The target is a DUF3240 domain-containing protein from a Spirochaetaceae bacterium.

Target sequence: MDVTRTEIIANRALEEDIIERLREHGVPPLYTKVPAVHGAGSSGERHGDHVWPEENVLFLFYTDGAVARTIVDVVRSIKRQYPDTGVKLYQYQVDAIVL

Starting nanobody, numbered sequentially along the chain: QVQLVESGGGLVQAGGSLRLSCAASGRTSRIYAMGWFRQAQGKEREFVATIYRSDDSTYYTNSVKGRFTISRDDATNTVYLQMNSLKPEDTAIYYCAAKTLSPRTENSPSEIKVYWGQGTQVTVSS

Here is the predicted structure of the unmutated complex.
């Protein structure tokens, strides 16, 4: 079975828009979300200078290729609307092991 | 376009408790996080706590963990800070803050904005 893993690492400001837009485009809500993901350049370094600590969210999807392409299209649309807010997307093929 | 009104500040003895409230009004639909900051006399404003609308997840600065609890009312755009086991070093003006993210339109860029309340004084006597 052809399974694509899609990883979305996004500023939490985009979290709700990602979820809603994916739902609107028929992407099943079968994902894993890891909240409170921090990177070296996104928070902490401005902690003592009045800056709200930034947090990212990680979404993990395991889907067929058609759904994976839909996810890419939705995220590209989000990036066009929010060009200055961080979002990264990575995909690769994986084997789904039947247990 | 977002207005924040804090309440609940006051004078309390060390070891005591206070509950702060902050009501958001105006264009609140784009608020994705709310939080509390504080500023002691002669110091820079510092982060205290935040709560995210999406899942009510929270984050606290280390000095208040275990003593302060941030929460929000699901039906309103109101955030609370329950402050227990207060110490004199918690004395500060406490500010409510809200973060919004607006999409780019034909007429305006996308942007993150932070809105601030006017603050409420908390004084912890020894």
């Amino acid at each position: 079975m052809d399974v694509t893993r899609t990883e979305i690492i996004a500023n939490r400001a985009l979290e709700e828009d990602i979820i809603e837009r994916l739902r609107e485009h028929g992407v099943p809500p079968l994902y894993t979300k890891v909240p409170a993901v921090h990177g070296a350049g996104s928070s902490g370094e401005r902690h003592g200078d009045h800056v709200w600590p930034e947090e990212n969210v990680l979404f993990l999807f395991y889907t067929d290729g058609a759904v994976a392409r839909t996810i890419v299209d939705v995220v590209r649309s989000i990036k066009r609307q929010y060009p200055d807010t961080g979002v990264k997307l990575y995909q690769y093929q994986v084997d789904a092991i039947v247990l | 376009q977002v207005q924040l009104v804090e309440s609940g500040g006051g004078l309390v003895q060390a070891g005591g408790s206070l509950r702060l409230s902050c009501a958001a009004s105006g264009r609140t639909s784009r608020i994705y996080a709310m939080g509390w900051f504080r500023q002691a006399q002669g110091k820079e404003r510092e982060f205290v706590a935040t709560i995210y609308r999406s899942d009510d997840s929270t984050y606290y600065t280390n000095s208040v963990k275990g003593r302060f609890t941030i929460s929000r009312d699901d039906a309103t755009n109101t955030v609370y800070l329950q402050m227990n086991s207060l110490k004199p070093e918690d004395t500060a003006i406490y500010y409510c803050a809200a973060k919004t993210l607006s999409p780019r339109t034909e007429n305006s860029p996308s942007e993150i904005k932070v809105y601030w309340g006017q603050g409420t004084q908390v004084t912890v006597s020894s």

Every structure here is modeled, and every effect on binding is a prediction rather than a measurement.

The first variant makes two swaps in the binder's CDR1 loop: Y to M at position 32 and M to I at position 34. Y32 rests against target A13, while M34 only grazes target W52. The result is a poorer predicted binder than its parent, the starting design. Both new residues keep those contacts and binder W116 reaches target H50, but hydrogen bonds from binder T50 to target W52 and binder S54 to target R12 disappear. The swaps may unsettle neighboring CDR2.

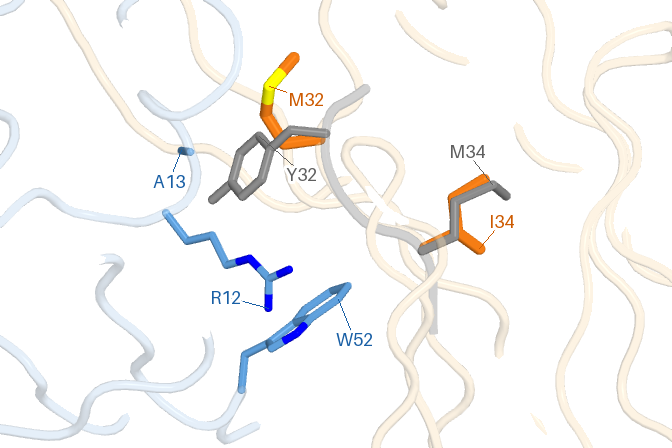
Y to M at 32 and M to I at 34 near target R12, A13 and W52, with old side chains gray, new ones orange and the target blue. Here and below, any dashes link polar atoms that lie close in one sampled model; some don't hold up in repeat predictions, and the text doesn't count them.

Next come S to T at position 57 and V to A at position 114. S57 hydrogen-bonds to target R12, and V114 leans on target W52. The variant scores about level with the parent, which stays. T57 keeps the bond and adds contact with target P35, while A114 loses steady touch with the target. A small gain and loss may cancel, or neither may matter much.

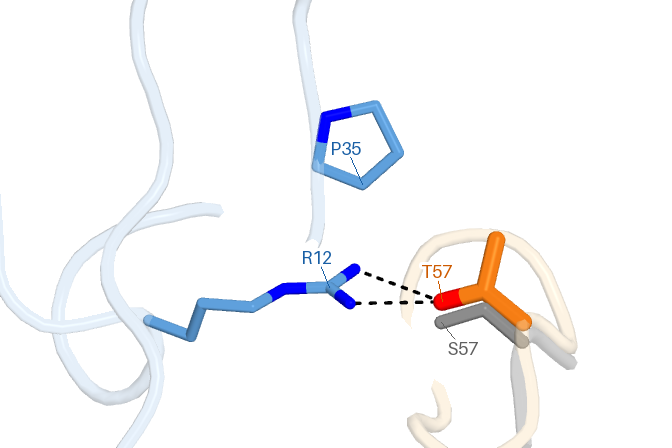
S to T at 57, beside target R12 and P35.

In CDR3, K to R at position 99 changes a residue lying against target W52. This swap is expected to enhance affinity, and the variant becomes the parent. R99 stays on the tryptophan and adds a salt bridge to target E54, while binder W116 picks up target H50. Arginine's broad, flat charged group probably lets it cover the ring and reach the acid at once.

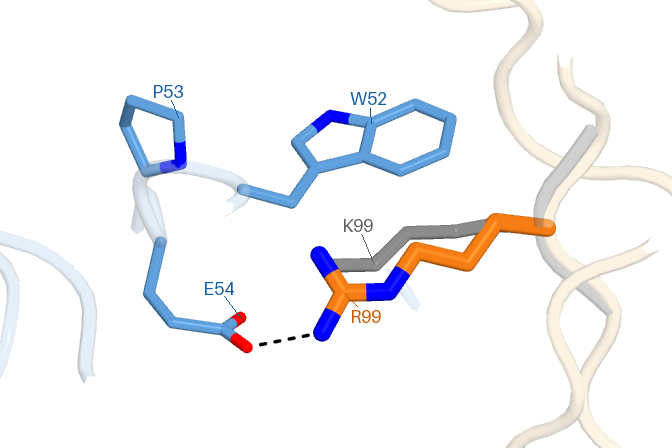
K to R at 99, with target W52, P53 and E54.

Y to E at position 32 and Y to R at position 52 replace two rings with charges. Y32 touches target A13, and Y52 lies against target R12 and E55. The variant scores far below the parent. E32 still meets A13, and R52 forms a salt bridge with target E55, but it also puts positive charge beside target R12. Binder S54 loses its hydrogen bonds to target R12 and E16. Repulsion is a plausible cause, though E32 may contribute.

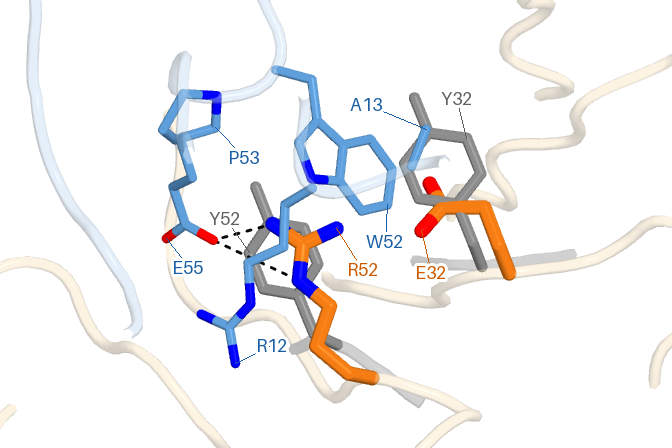
Y to R at 52 and Y to E at 32, around target R12, A13 and E55.

Another variant pairs Y to F at position 32 with S to H at position 54. Y32 sits on target A13, while S54 nestles against target E15 and E16, hydrogen-bonding to both and to R12. The pair is expected to reduce affinity. F32 keeps its contact, and H54 touches target E15 and I19 but makes none of serine's bonds. That loss likely outweighs a new bond from binder Y52 to target E55.

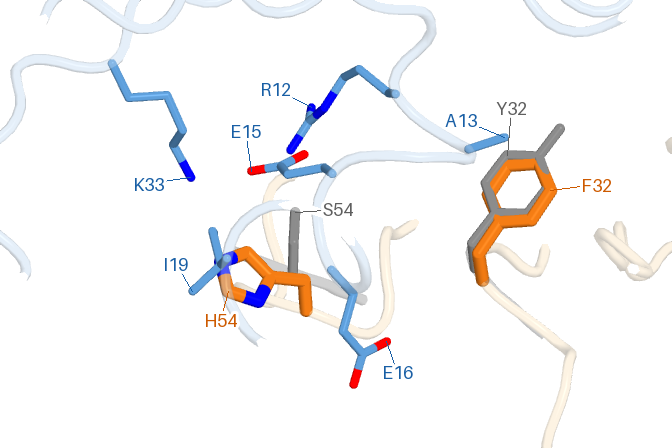
S to H at 54 and Y to F at 32, with target R12, A13, E15, E16 and I19.

S to T at position 57 returns alone, again replacing the serine that bonds to target R12. Predicted binding is essentially unchanged, and the parent stands. Threonine preserves the bond and its extra bulk reaches target P35, a contact that seems to be worth little here.

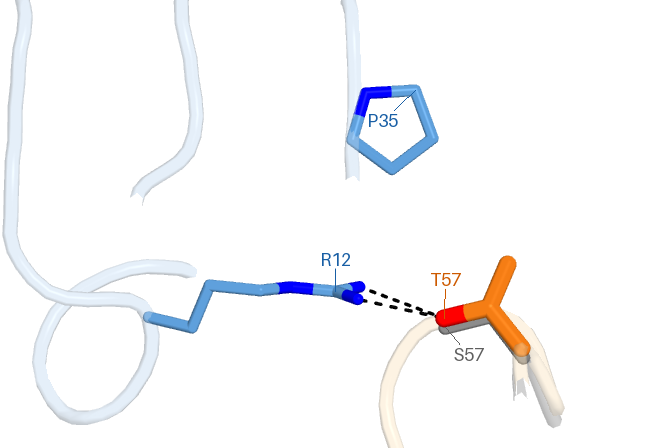
S to T at 57, next to target R12 and P35.

Two CDR3 arginines change together: R to L at position 99 and R to M at position 104. R99 engages target W52 and E54, while R104 touches target Q81 and bonds to the backbones of R80 and Q81. This is a poorer predicted binder. L99 contacts target H47 and W52, and M104 keeps the Q81 backbone bond and meets target P83. However, the E54 salt bridge and R80 bond are gone, suggesting that greasy contacts don't repay those polar ones.

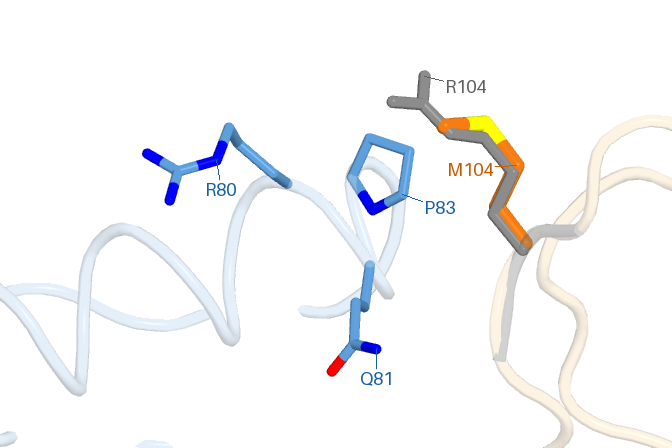
R to M at 104, with target R80, Q81 and P83.

A to G at position 98 and L to V at position 101 both trim CDR3. A98 only brushes target W52, while L101 sits among target A13, L14 and Y82. The variant scores above the parent and replaces it. G98 remains marginal to the interface, and V101 keeps A13 and Y82 but gives up L14. Binder Y32 now reaches target R12, and binder I112 reaches target A13. Smaller residues may let the loop settle more closely, though either swap could be responsible.

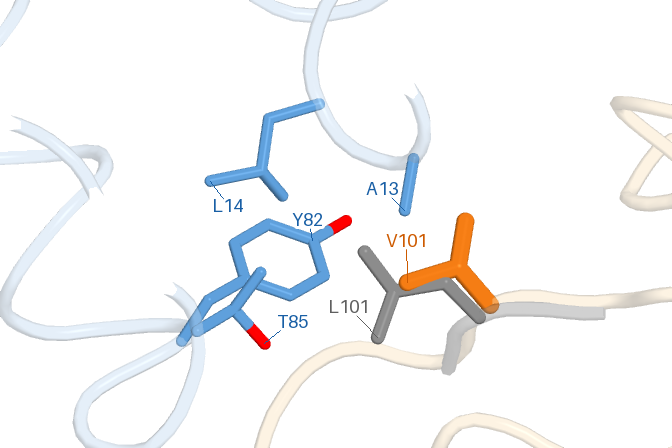
L to V at 101, among target A13, L14, Y82 and T85.

The next swaps are S to F at position 29 and G to A at position 98. S29 has no stable target contact, and G98 hardly meets target W52. The variant is a far poorer predicted binder. It yields no reliable bound arrangement, so contacts can't explain the drop. Earlier parents accommodate A98, which casts suspicion on the bulky F29 without proving it responsible.

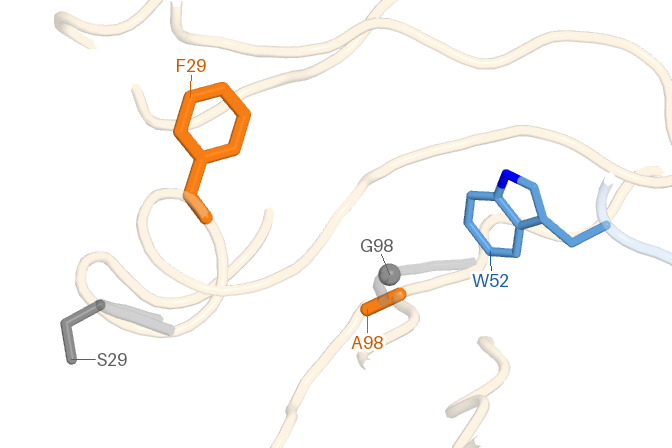
G to A at 98 and S to F at 29, overlaid on the parent's pose with target W52.

P to N at position 103 comes with R to S at position 104. P103 rests on target Y82, while R104 bonds to the target's R80 and Q81 backbones and touches P83. Together the swaps are expected to reduce affinity. N103 adds a hydrogen bond to Y82, and S104 bonds to Q81 but loses R80 and P83. The new bonds may not make up for proline's rigidity and arginine's reach.

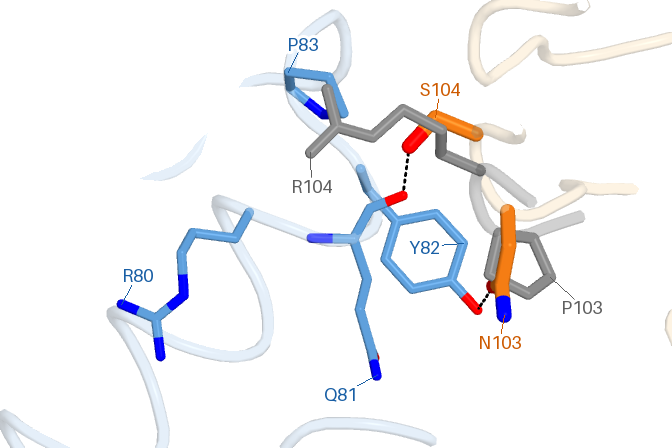
R to S at 104 and P to N at 103, along target R80, Q81, Y82 and P83.

Now I to T at position 31 accompanies S to T at position 57. I31 makes no lasting target contact, and S57 bonds to target R12. This variant is a better predicted binder, and both swaps carry forward. T57 again keeps its bond and adds target P35, while T31 stays off the target. Since T57 alone is neutral in an earlier parent, T31 or the combination may matter, but the contacts don't show how.

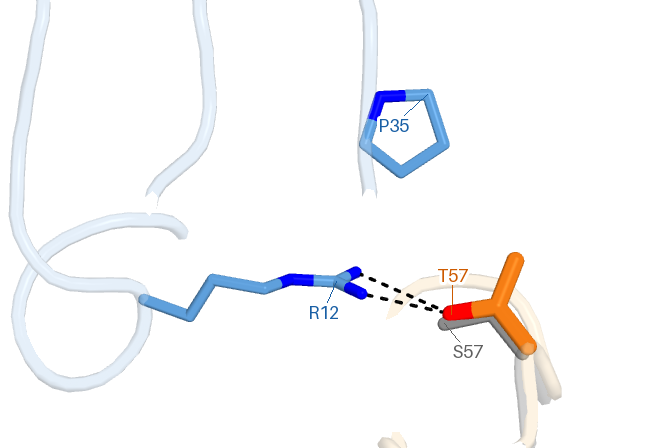
S to T at 57, shown with target R12 and P35.

In CDR2, Y to R at position 52 joins Y to F at position 59. Y52 contacts target R12 and E55, and Y59 covers target P53. The variant scores far below the parent, and its placement on the target is too uncertain to read contacts from. Both variants carrying R52 fall steeply, consistent with repulsion from target R12, although neither tests it alone.

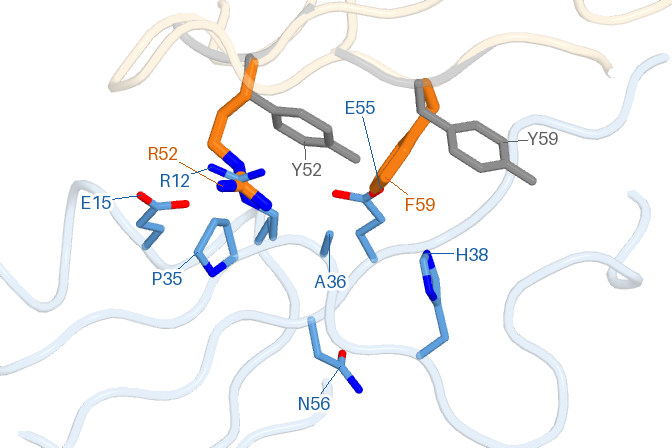
Y to R at 52 and Y to F at 59, overlaid on the parent's pose near target R12, P35 and E55.

Another pairing is Y to F at position 52 with R to Y at position 104. Y52 lies on target R12 and E55, while R104 engages target R80, Q81 and P83. The result is a poorer predicted binder. F52 retains both partners, but Y104 merely leans on Q81, without either backbone bond. That makes position 104 the likelier source of the loss.

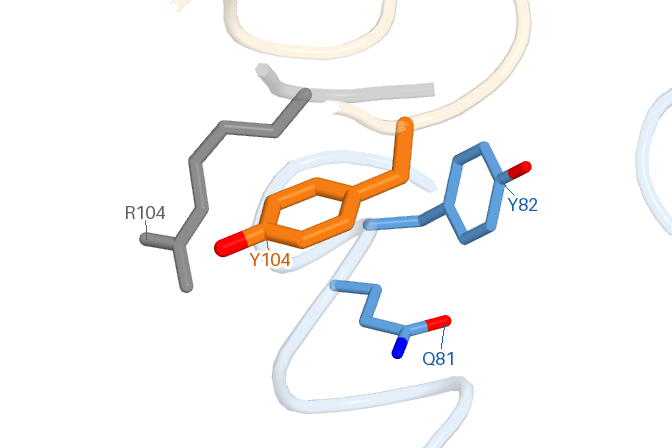
R to Y at 104 near target Q81 and Y82, with the parent overlaid on the variant's pose.

Y to F at position 52 appears again, with R to S at position 30. Y52 touches target R12 and E55, and R30 makes a salt bridge to target D17 and a hydrogen bond to target Y82. These swaps are expected to reduce affinity sharply. F52 holds its contacts, but S30 makes no steady ones, and a salt bridge between binder E44 and target R46 also goes. Losing R30 as an anchor probably explains much of the drop.

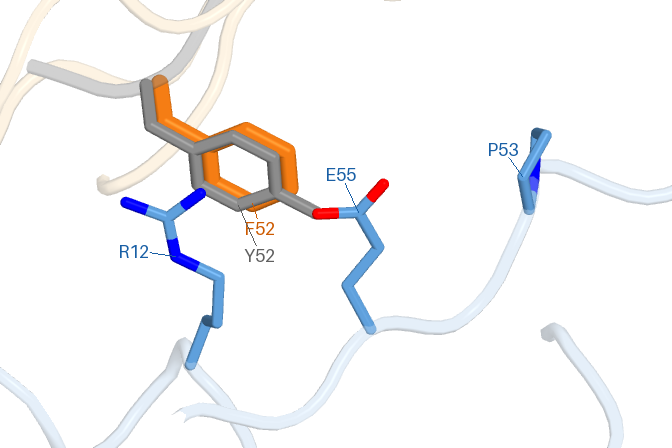
Y to F at 52, with target R12, P53 and E55.

D to W at position 55 and R to V at position 104 each remove a charge. D55 forms salt bridges with target R12 and K33, despite sitting near target E15, while R104 holds target R80, Q81 and P83. The variant scores far below the parent. W55 lies against target K33 and P35, and V104 keeps only the backbone bond to Q81. Losing the salt bridges likely costs more than relieving the repulsion from E15 returns, and V104 may add to the damage.

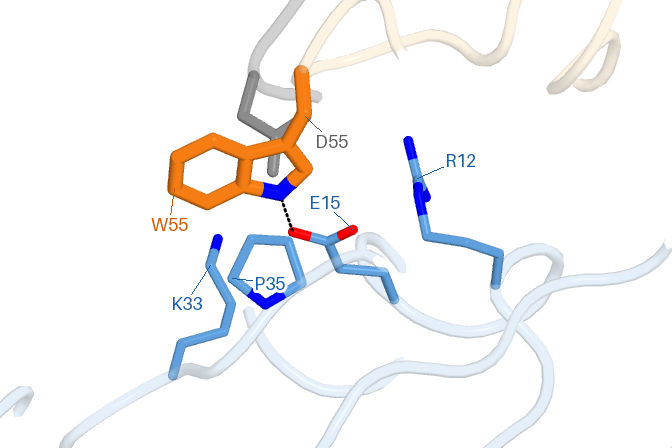
D to W at 55, among target R12, E15, K33 and P35.

Y to W at position 52 and S to Y at position 54 add bulk to CDR2. Y52 meets target R12 and E55, while S54 bonds to target R12 and E15 and touches E16. This is a much poorer predicted binder. The new tryptophan keeps the tyrosine's partners. Y54 spreads over target E15, E16 and I19 and gains a backbone bond with E16, but serine's bonds vanish, as does the bridge from binder E44 to target R46. The larger rings may shift the binder's seating.

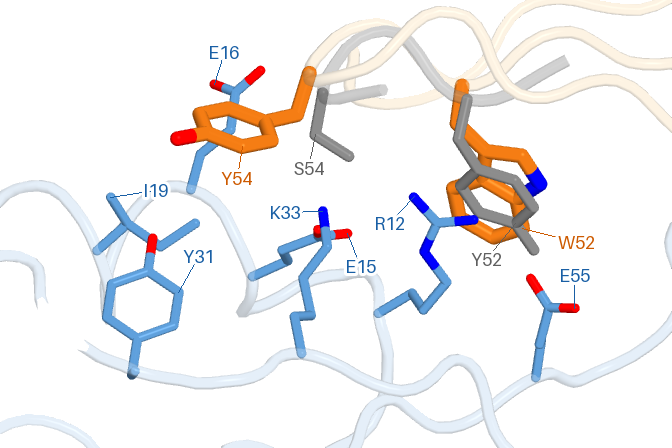
S to Y at 54 and Y to W at 52, with target R12, E15, E16, I19 and E55.

Y to H at position 32 and I to V at position 112 alter two residues touching target A13, with Y32 also on target R12. The variant scores below the parent. H32 keeps only A13, V112 just skims target E45 and H47, and binder E44 again loses its salt bridge. The smaller side chains probably fill this patch less well.

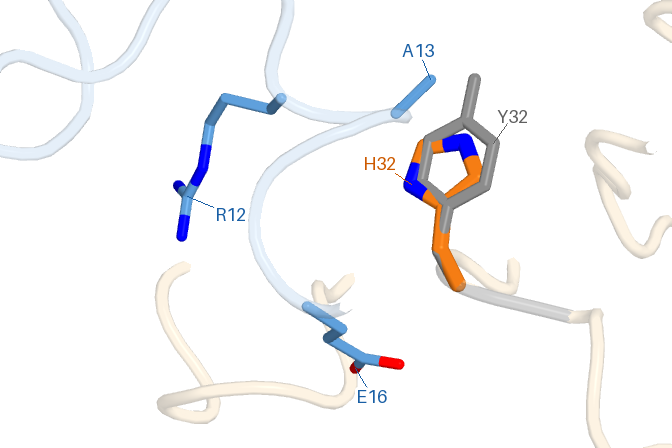
Y to H at 32, beside target R12, A13 and E16.

The best design overall carries I to T at position 31, S to T at position 57, A to G at position 98, K to R at position 99 and L to V at position 101. It is a far better predicted binder than the start, with a confidently modeled interface.

Final sequence: QVQLVESGGGLVQAGGSLRLSCAASGRTSRTYAMGWFRQAQGKEREFVATIYRSDDTTYYTNSVKGRFTISRDDATNTVYLQMNSLKPEDTAIYYCAGRTVSPRTENSPSEIKVYWGQGTQVTVSS

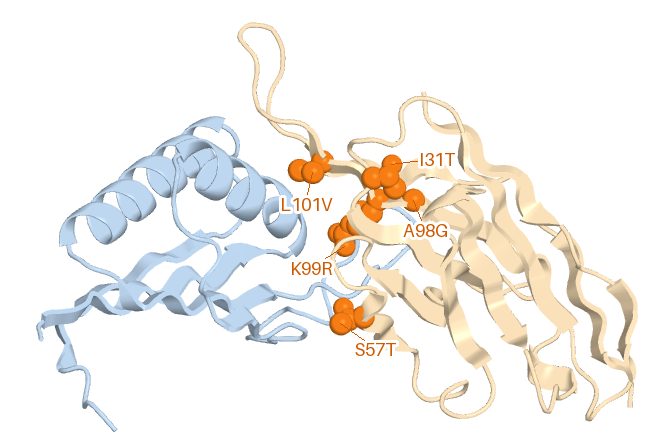
The whole final complex, with the target pale blue, the binder pale orange and side chains that differ from the start as orange spheres.

The predictions favor a binder that surrounds target W52 and matches the charges nearby. Binder F37, F47, T50, A97 and V114 enclose that tryptophan, while arginine at 99 both covers it and pairs with target E54. That arginine is the only gain traced to a single swap, so the other preferences are more tentative.

Around target R12, the predictions favor tyrosines at binder positions 32 and 52, a small hydrogen-bonding serine at 54, an acid at 55, and serine or threonine at 57. Elsewhere they favor arginine at 30 for target D17 and Y82, and arginine at 104 for the target's R80 and Q81 backbone. CDR3 does best with compact G98 and V101, alongside P103 and I112. The changes to avoid are positive charge at binder position 52, large rings at 54, 55 and possibly 29, and trading salt bridges for extra nonpolar contact.